# Shaping a minibinder for a universal stress protein

The target, a Halobacteriales universal stress protein or one domain of it: MSTHVLVPMDYSEGSRHALERALTDLPDAEVTVLHVVDFRSSDLGPGGFGTANAWEDWYEAAEAHAEKLLDEAHDIAAEHDRDVATATVVGEDTRSILDYIDEHDVDHVYIGSHGRSGIERVLLGSVAETIVRRAPVPVTVVR

The starting minibinder, 87 residues long: SRILRDLFRSVRREARDLPDDERRRYRRVFGRDGGRDFSFVGTFFFPPDEDPPEPYLKARIRARNERGNRVTMDFELRGGRARLRVR

Backbone model:
Amino acid sequence: MSTHVLVPMDYSEGSRHALERALTDLPDAEVTVLHVVDFRSSDLGPGGFGTANAWEDWYEAAEAHAEKLLDEAHDIAAEHDRDVATATVVGEDTRSILDYIDEHDVDHVYIGSHGRSGIERVLLGSVAETIVRRAPVPVTVVR
Amino acid sequence: SRILRDLFRSVRREARDLPDDERRRYRRVFGRDGGRDFSFVGTFFFPPDEDPPEPYLKARIRARNERGNRVTMDFELRGGRARLRVR
């Protein structure tokens, strides 16, 4: 039974570094890259576009952007002679990641950090910090 | 958003009381002021109990400075007590 590693990925360089590190640290692991589409971060409120077509157009664009991100994840994995699984879910970032961990028997999470040089300038976004604090599995933060 | 900063500040504070050999290994990477240019990987472990004494944090930190010096550290905070070990 191989280790199942989850890498939440967004458009940040930190998440790309986290994927690369997971692949090199854990050559025998099954790696899943997860992107969460969080519709609450858009301007699509009830009165945003005002029609069902506007919601469908937003969703289609969000899927296209996610597809590009996940294509990048496959390219990174290919550079390491690996395959990765990818998944996209719609929902709130933190809850979706924690639910995915439980539902898919994830054993370990790799997550990126942000910030400049210097020990006290390294920052973790609020989603990543919540995952570090709440996940029922080890979480590795990569810089 | 402050968990990493607080971790490294706590590690620096605990490093003052390390045995000489451990303190030297810490300082080789971080100096006396906590270092400036380093890379790291930090693994945070979920507590074995559902209700650990708060605040709780357990981490293993592997760090390297630009000169290539490396250190591995284990940090644990349980309730009001912190402990640091340097490998």

The site includes a target strand running from Val139 to Arg143, the proline-rich loop before it, a largely hydrophobic loop from Gly118 to Leu124, and a helix bearing Glu129, Val132 and Arg133. All structures and binding effects here are computed, so experiments might tell a different story. Each design is compared with its parent, the best design so far.

## Design 1: R2A

Problem: Suppose someone swaps in R2A. Is that an upgrade for binding?

Solution: No, it is predicted to be a wash. The binder loses a positive charge in its opening loop, but neither version can be placed reliably on the target. The start remains the parent.

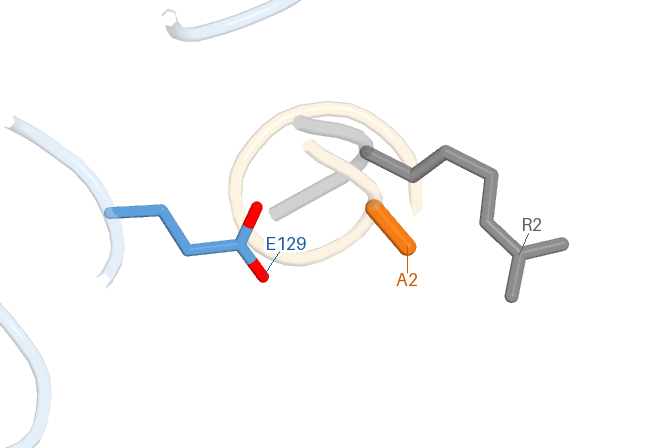
R2A, with the old side chain in gray, the new one in orange and target Glu129 in blue. Only one of the repeated predictions is pictured each time, with dashes for its possible hydrogen bonds; only those that persist from model to model count as bonds in the text.

## Design 2: V41L

Problem: Does the V41L variant gain or lose affinity?

Solution: It loses predicted affinity and is set aside. Leucine lengthens a side chain on the binder's first strand, but docking stays too uncertain to explain the loss.

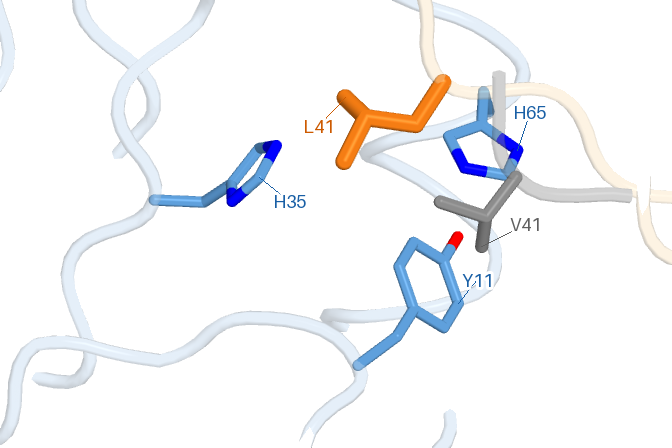
V41L, with the parent laid onto the new pose and target Tyr11, His35 and His65 drawn.

## Design 3: T43N

Problem: Should T43N be avoided?

Solution: Yes, computed binding drops, so the binder keeps Thr43. There are no trustworthy contacts to consult, though asparagine generally suits a strand position like this less well than threonine.

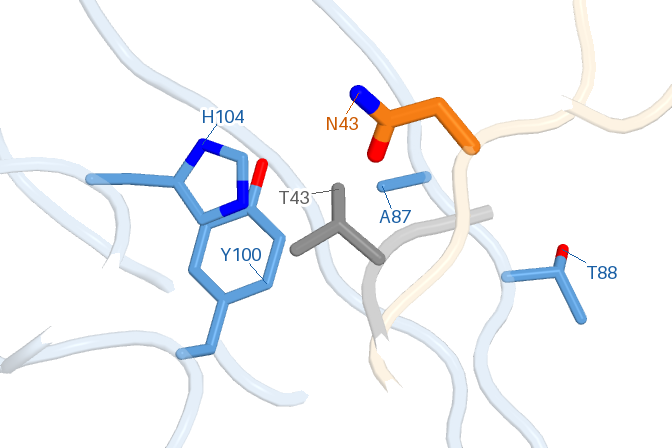
T43N, with the parent laid onto the new pose and target Ala87, Thr88, Tyr100 and His104 drawn.

## Design 4: R32D and V41T

Problem: Would R32D with V41T tighten or loosen the grip?

Solution: Likely neither, the prediction says. One mutation reverses a loop charge and the other adds a hydroxyl to the first strand. The binder still finds no clear placement, and the parent stays.

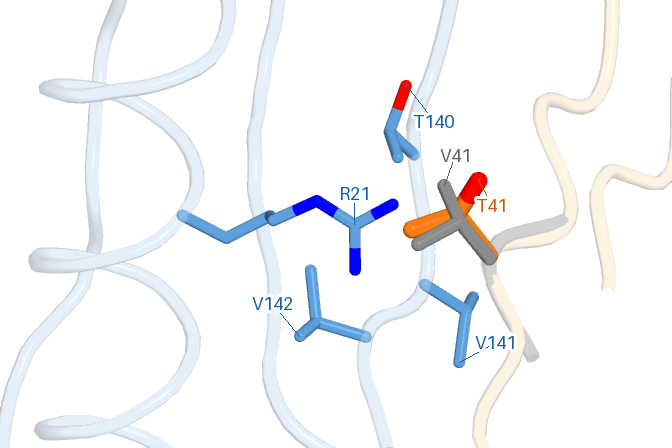
V41T with target Arg21, Thr140, Val141 and Val142.

## Design 5: F44L

Problem: Is the effect of F44L on affinity positive, negative or null?

Solution: Negative, as modelled, so the binder keeps Phe44. Its first strand gives up an aromatic ring, but the unsettled pose leaves the cause open.

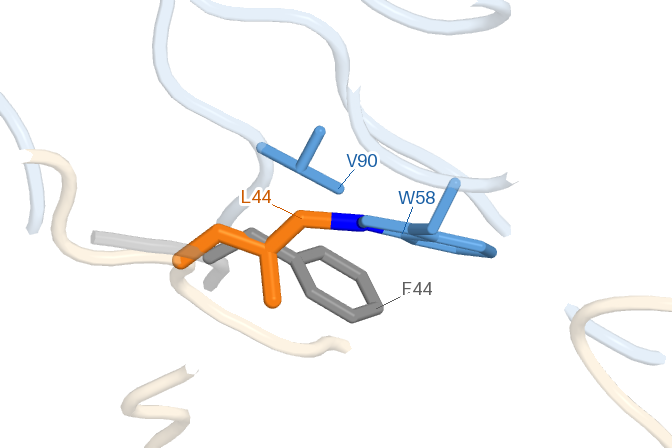
F44L, with the parent laid onto the new pose and target Trp58 and Val90 drawn.

## Design 6: G42A

Problem: Suppose we swap in G42A. Is that an upgrade?

Solution: Yes, a large predicted upgrade, and this becomes the parent. The binder now takes a definite position, with its Ala42 hydrogen-bonded backbone to backbone with target Val141. Alanine is less flexible than glycine, so it probably steadies the first strand for pairing with the target's.

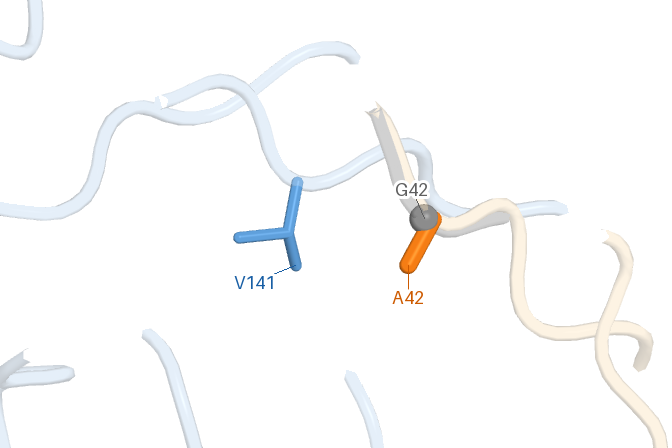
G42A with target Val141.

## Design 7: V41T

Problem: Does this parent gain or lose affinity with V41T alone?

Solution: It gains predicted affinity, and V41T is carried forward. Like the valine, binder Thr41 rests against target Arg21 and Thr140, though it lets go of Val142. Its hydroxyl may suit those polar neighbors while its branched shape preserves the strand.

Elsewhere, binder Arg12 gains a salt bridge to target Glu120, and binder Ile3 and Phe38 reach target Val132 and Gly118, respectively. Binder Arg36 loses its backbone bond to target Gly118, and binder Phe46 loses packing. In design 4, the unsettled strand or R32D may have masked the benefit.

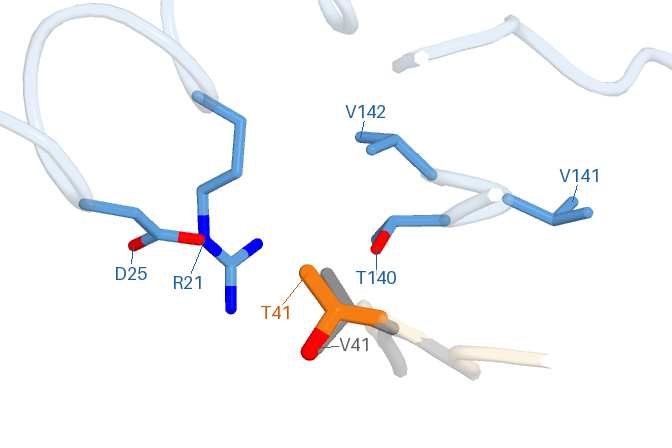
V41T with target Arg21, Asp25, Thr140, Val141 and Val142.

## Design 8: S1I and F8Y

Problem: Should the pair S1I and F8Y be avoided?

Solution: Yes, expected binding falls sharply, and both are dropped. Binder Ser1 nestles against target Leu123 and Leu124, hydrogen-bonding to the latter's backbone, whereas isoleucine only grazes target Glu129 and Arg133. On the binder's first helix, Phe8 meets target Ile119, but the more polar tyrosine finds no lasting partner. The salt bridge from binder Arg12 also disappears. Either mutation could be responsible.

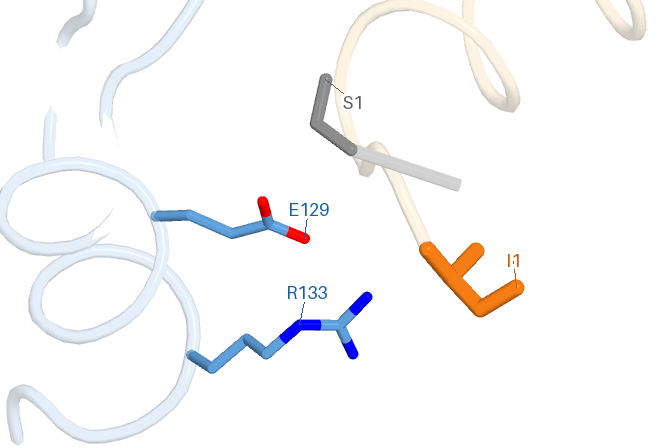
S1I, with the parent laid onto the new pose and target Glu129 and Arg133 drawn.

## Design 9: R12K and F45M

Problem: Would R12K with F45M tighten or loosen the grip?

Solution: Loosen it greatly, by prediction, so the parent stays. In the binder's first helix, Lys12 keeps the charge but loses the salt bridge to target Glu120, perhaps for lack of arginine's reach. On the binder's strand, Met45 retains phenylalanine's contacts with target Val137 and Pro138. Suspicion falls on R12K, but neither mutation is tested alone.

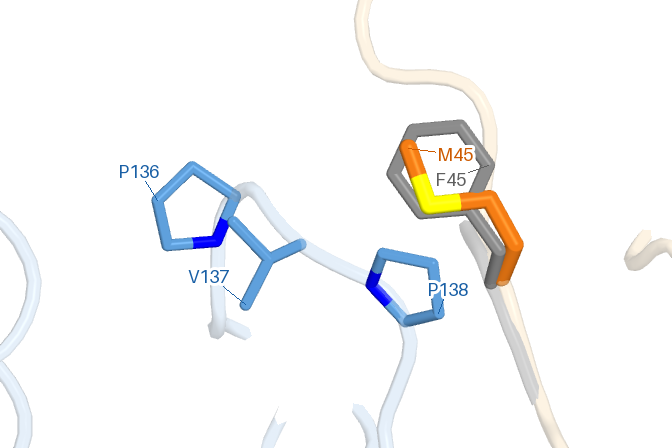
F45M with target Pro136, Val137 and Pro138.

## Design 10: F38I

Problem: Is the effect of F38I positive, negative or null?

Solution: Negative for computed affinity, so it is left behind. From its loop, binder Phe38 spans target Gly118, Ile119, Val122 and Arg143, while isoleucine reaches only Ile119. A broad ring seems to cover this surface better.

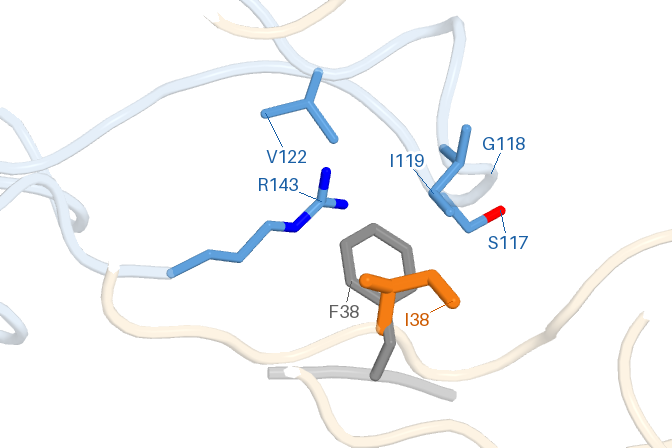
F38I with target Ser117, Gly118, Ile119, Val122 and Arg143.

## Design 11: F8I

Problem: Suppose F8I goes in. Is that an upgrade?

Solution: No, a large predicted downgrade, and the parent stands. Binder Phe8 leans on target Ile119, and with isoleucine there the whole binder loses its reliable placement. Hydrophobicity alone is apparently not enough at this helix position.

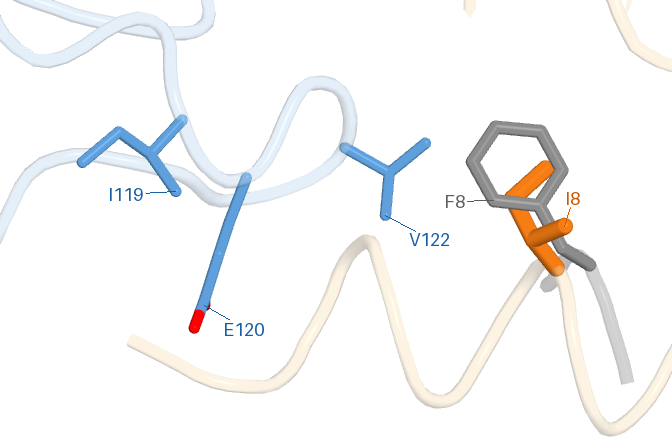
F8I with target Ile119, Glu120 and Val122.

## Design 12: R2N and F45W

Problem: Does a variant with R2N and F45W gain or lose affinity?

Solution: It gains modelled affinity and becomes the parent. Binder Asn2, like the arginine, only skims the target. Binder Trp45 keeps target Pro138 but releases Val137, and its wide ring may stack well on proline. Binder Ile3 adds a backbone hydrogen bond to target Glu129, and binder Arg9 meets target Glu120, although binder Phe38 and Phe40 shed some packing. The credit belongs to the pair.

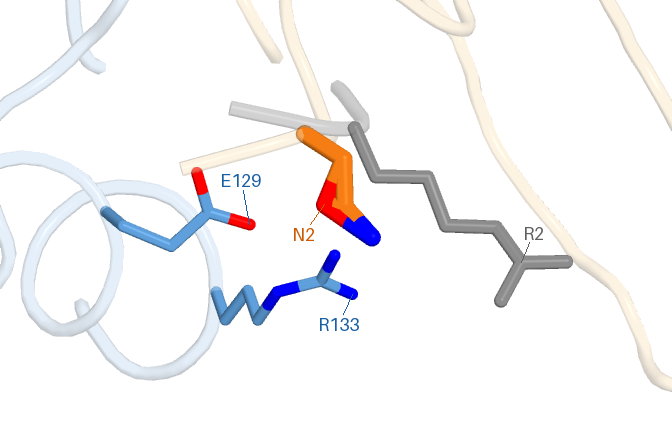
R2N with target Glu129 and Arg133.

## Design 13: S39W

Problem: Should S39W be avoided?

Solution: Not necessarily; it is predicted to be neutral, and the parent stays. Serine and tryptophan alike merely brush target Arg143, so this strand position probably has room to spare. New contacts from binder Arg36 and Thr43 bring no clear benefit.

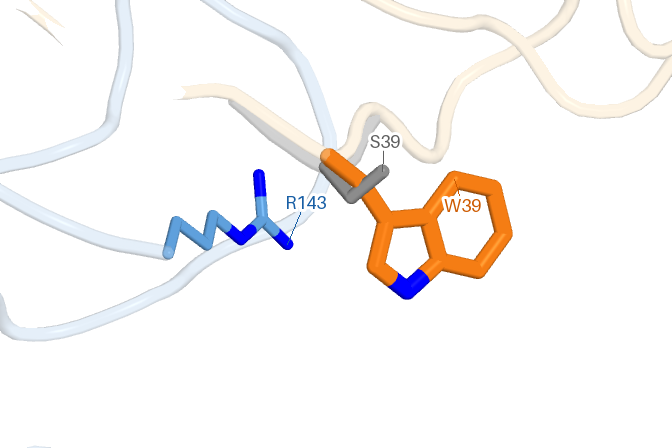
S39W with target Arg143.

## Design 14: R36V and F46E

Problem: Would R36V with F46E tighten or loosen the grip?

Solution: The modelled grip loosens severely, and neither loop mutation is kept. In the parent, binder Arg36 hardly meets target Gly118, while binder Phe46 lies against target Pro136 and Val137. The variant has no dependable pose. A charge facing that nonpolar patch is a plausible cause, though R36V may contribute.

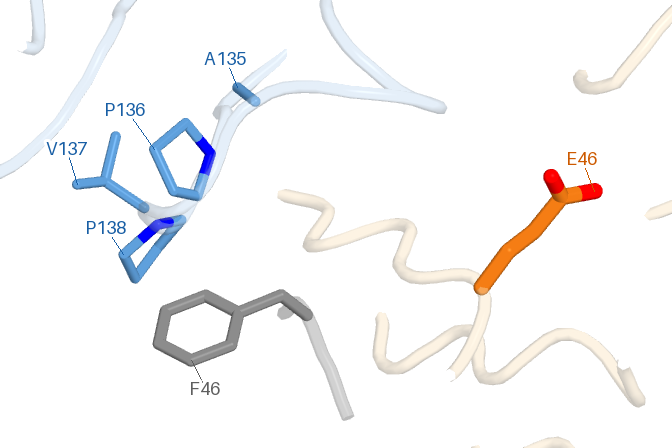
F46E, with the variant laid onto the parent's pose and target Ala135, Pro136, Val137 and Pro138 drawn.

## Design 15: L4V and F38Y

Problem: Is the effect of L4V with F38Y positive, negative or null?

Solution: Positive for predicted affinity, giving a new parent. In the binder's first helix, the smaller Val4 keeps target Val122 and Val141 but releases Leu124. Binder Tyr38 remains aromatic, holding target Ile119 and adding Gly118. Binder Asn2 and Arg36 gain hydrogen bonds to the target backbone at Val122 and Gly118, respectively, and binder Arg5 meets target Glu120. Together, the mutations may seat the target loop more snugly.

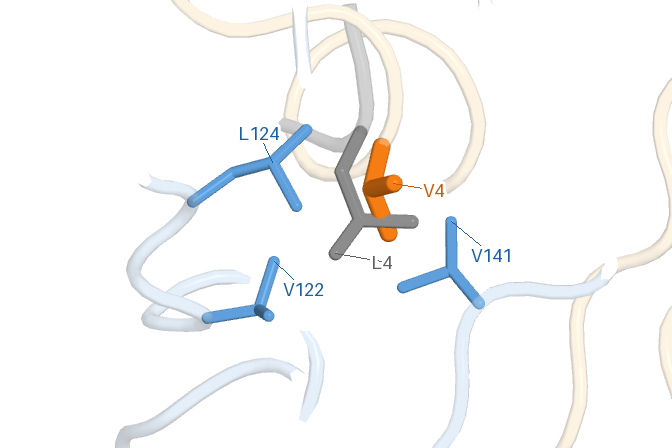
L4V with target Val122, Leu124 and Val141.

## Design 16: A42L

Problem: Suppose someone swaps in A42L. Is that an upgrade?

Solution: No, a steep downgrade in computed binding, so the binder keeps Ala42. The backbone bond to target Val141 survives, but binder Val4 leaves that residue, and binder Arg5 and Arg9 lose their packing on target Glu120. Leucine's bulk may push the binder's helix out of place.

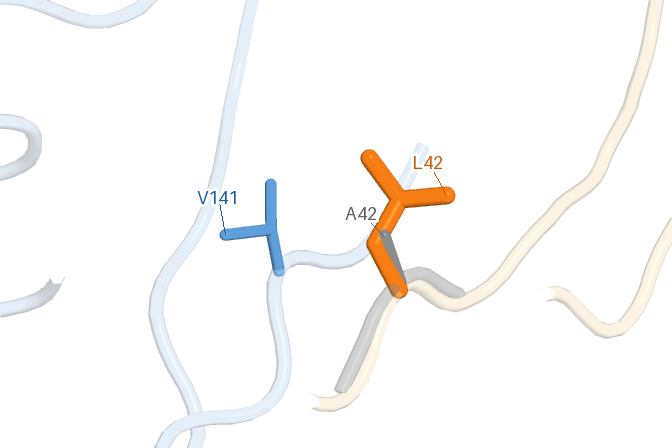
A42L with target Val141.

## Design 17: N2W and F40W

Problem: Does a variant with N2W and F40W gain or lose affinity?

Solution: It loses a great deal of predicted affinity and is set aside. Binder Trp2 forfeits asparagine's hydrogen bond to target Val122. On the binder's strand, Trp40 keeps target Val122 and Arg143 but trades Ile119 for Val141. Binder Ile3 also loses its bond to target Glu129 and its packing on Val132. Either large ring could be disturbing the fit.

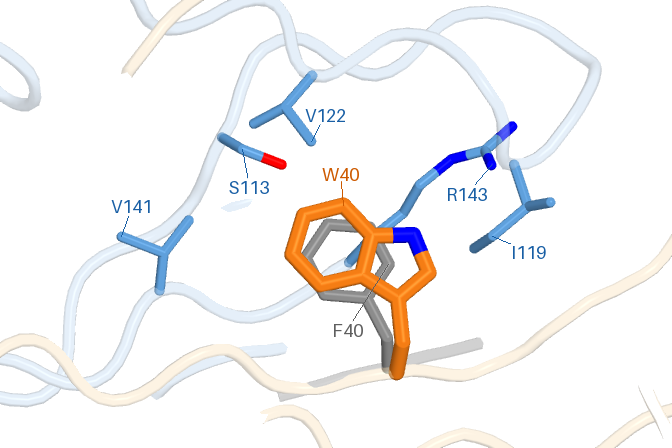
F40W with target Ser113, Ile119, Val122, Val141 and Arg143.

## What this target wants

Design 15 is the best overall, carrying R2N, L4V, F38Y, V41T, G42A and F45W. It is predicted to bind far better than the start, through a confidently modelled interface.

Its sequence: SNIVRDLFRSVRREARDLPDDERRRYRRVFGRDGGRDYSFTATFWFPPDEDPPEPYLKARIRARNERGNRVTMDFELRGGRARLRVR

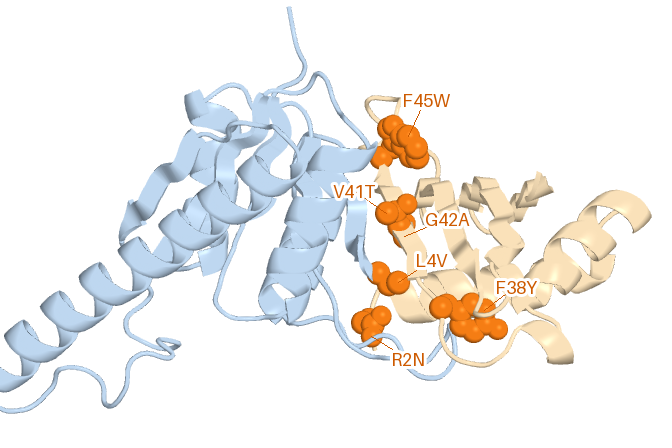
The final complex, with the target in pale blue, the binder in pale orange and side chains that differ from the start as orange spheres.

The predictions favor a binder strand whose residues 40, 42 and 44 pair with the backbone of target Arg143, Val141 and Val139. Binder position 42 does best with alanine, which is stiffer than glycine and smaller than leucine. Around it, they favor threonines at 41 and 43, phenylalanines at 40 and 44, and aromatic rings at 45 and 46 against the target's prolines.

They also favor surrounding target Ile119 with binder rings, including Phe8 and Tyr38. Binder Arg9 and Arg12 supply salt bridges to target Glu120, binder Ile3 and Val4 cover target valines, and small polar residues at binder positions 1 and 2 can bond to the target loop's backbone.

The predictions argue against glycine or leucine at binder position 42 and isoleucine at 8 or 38. Less certainly, since these come from paired mutations, they discourage a charge at 46, lysine at 12, tyrosine at 8, and added bulk at 1, 2 or 40.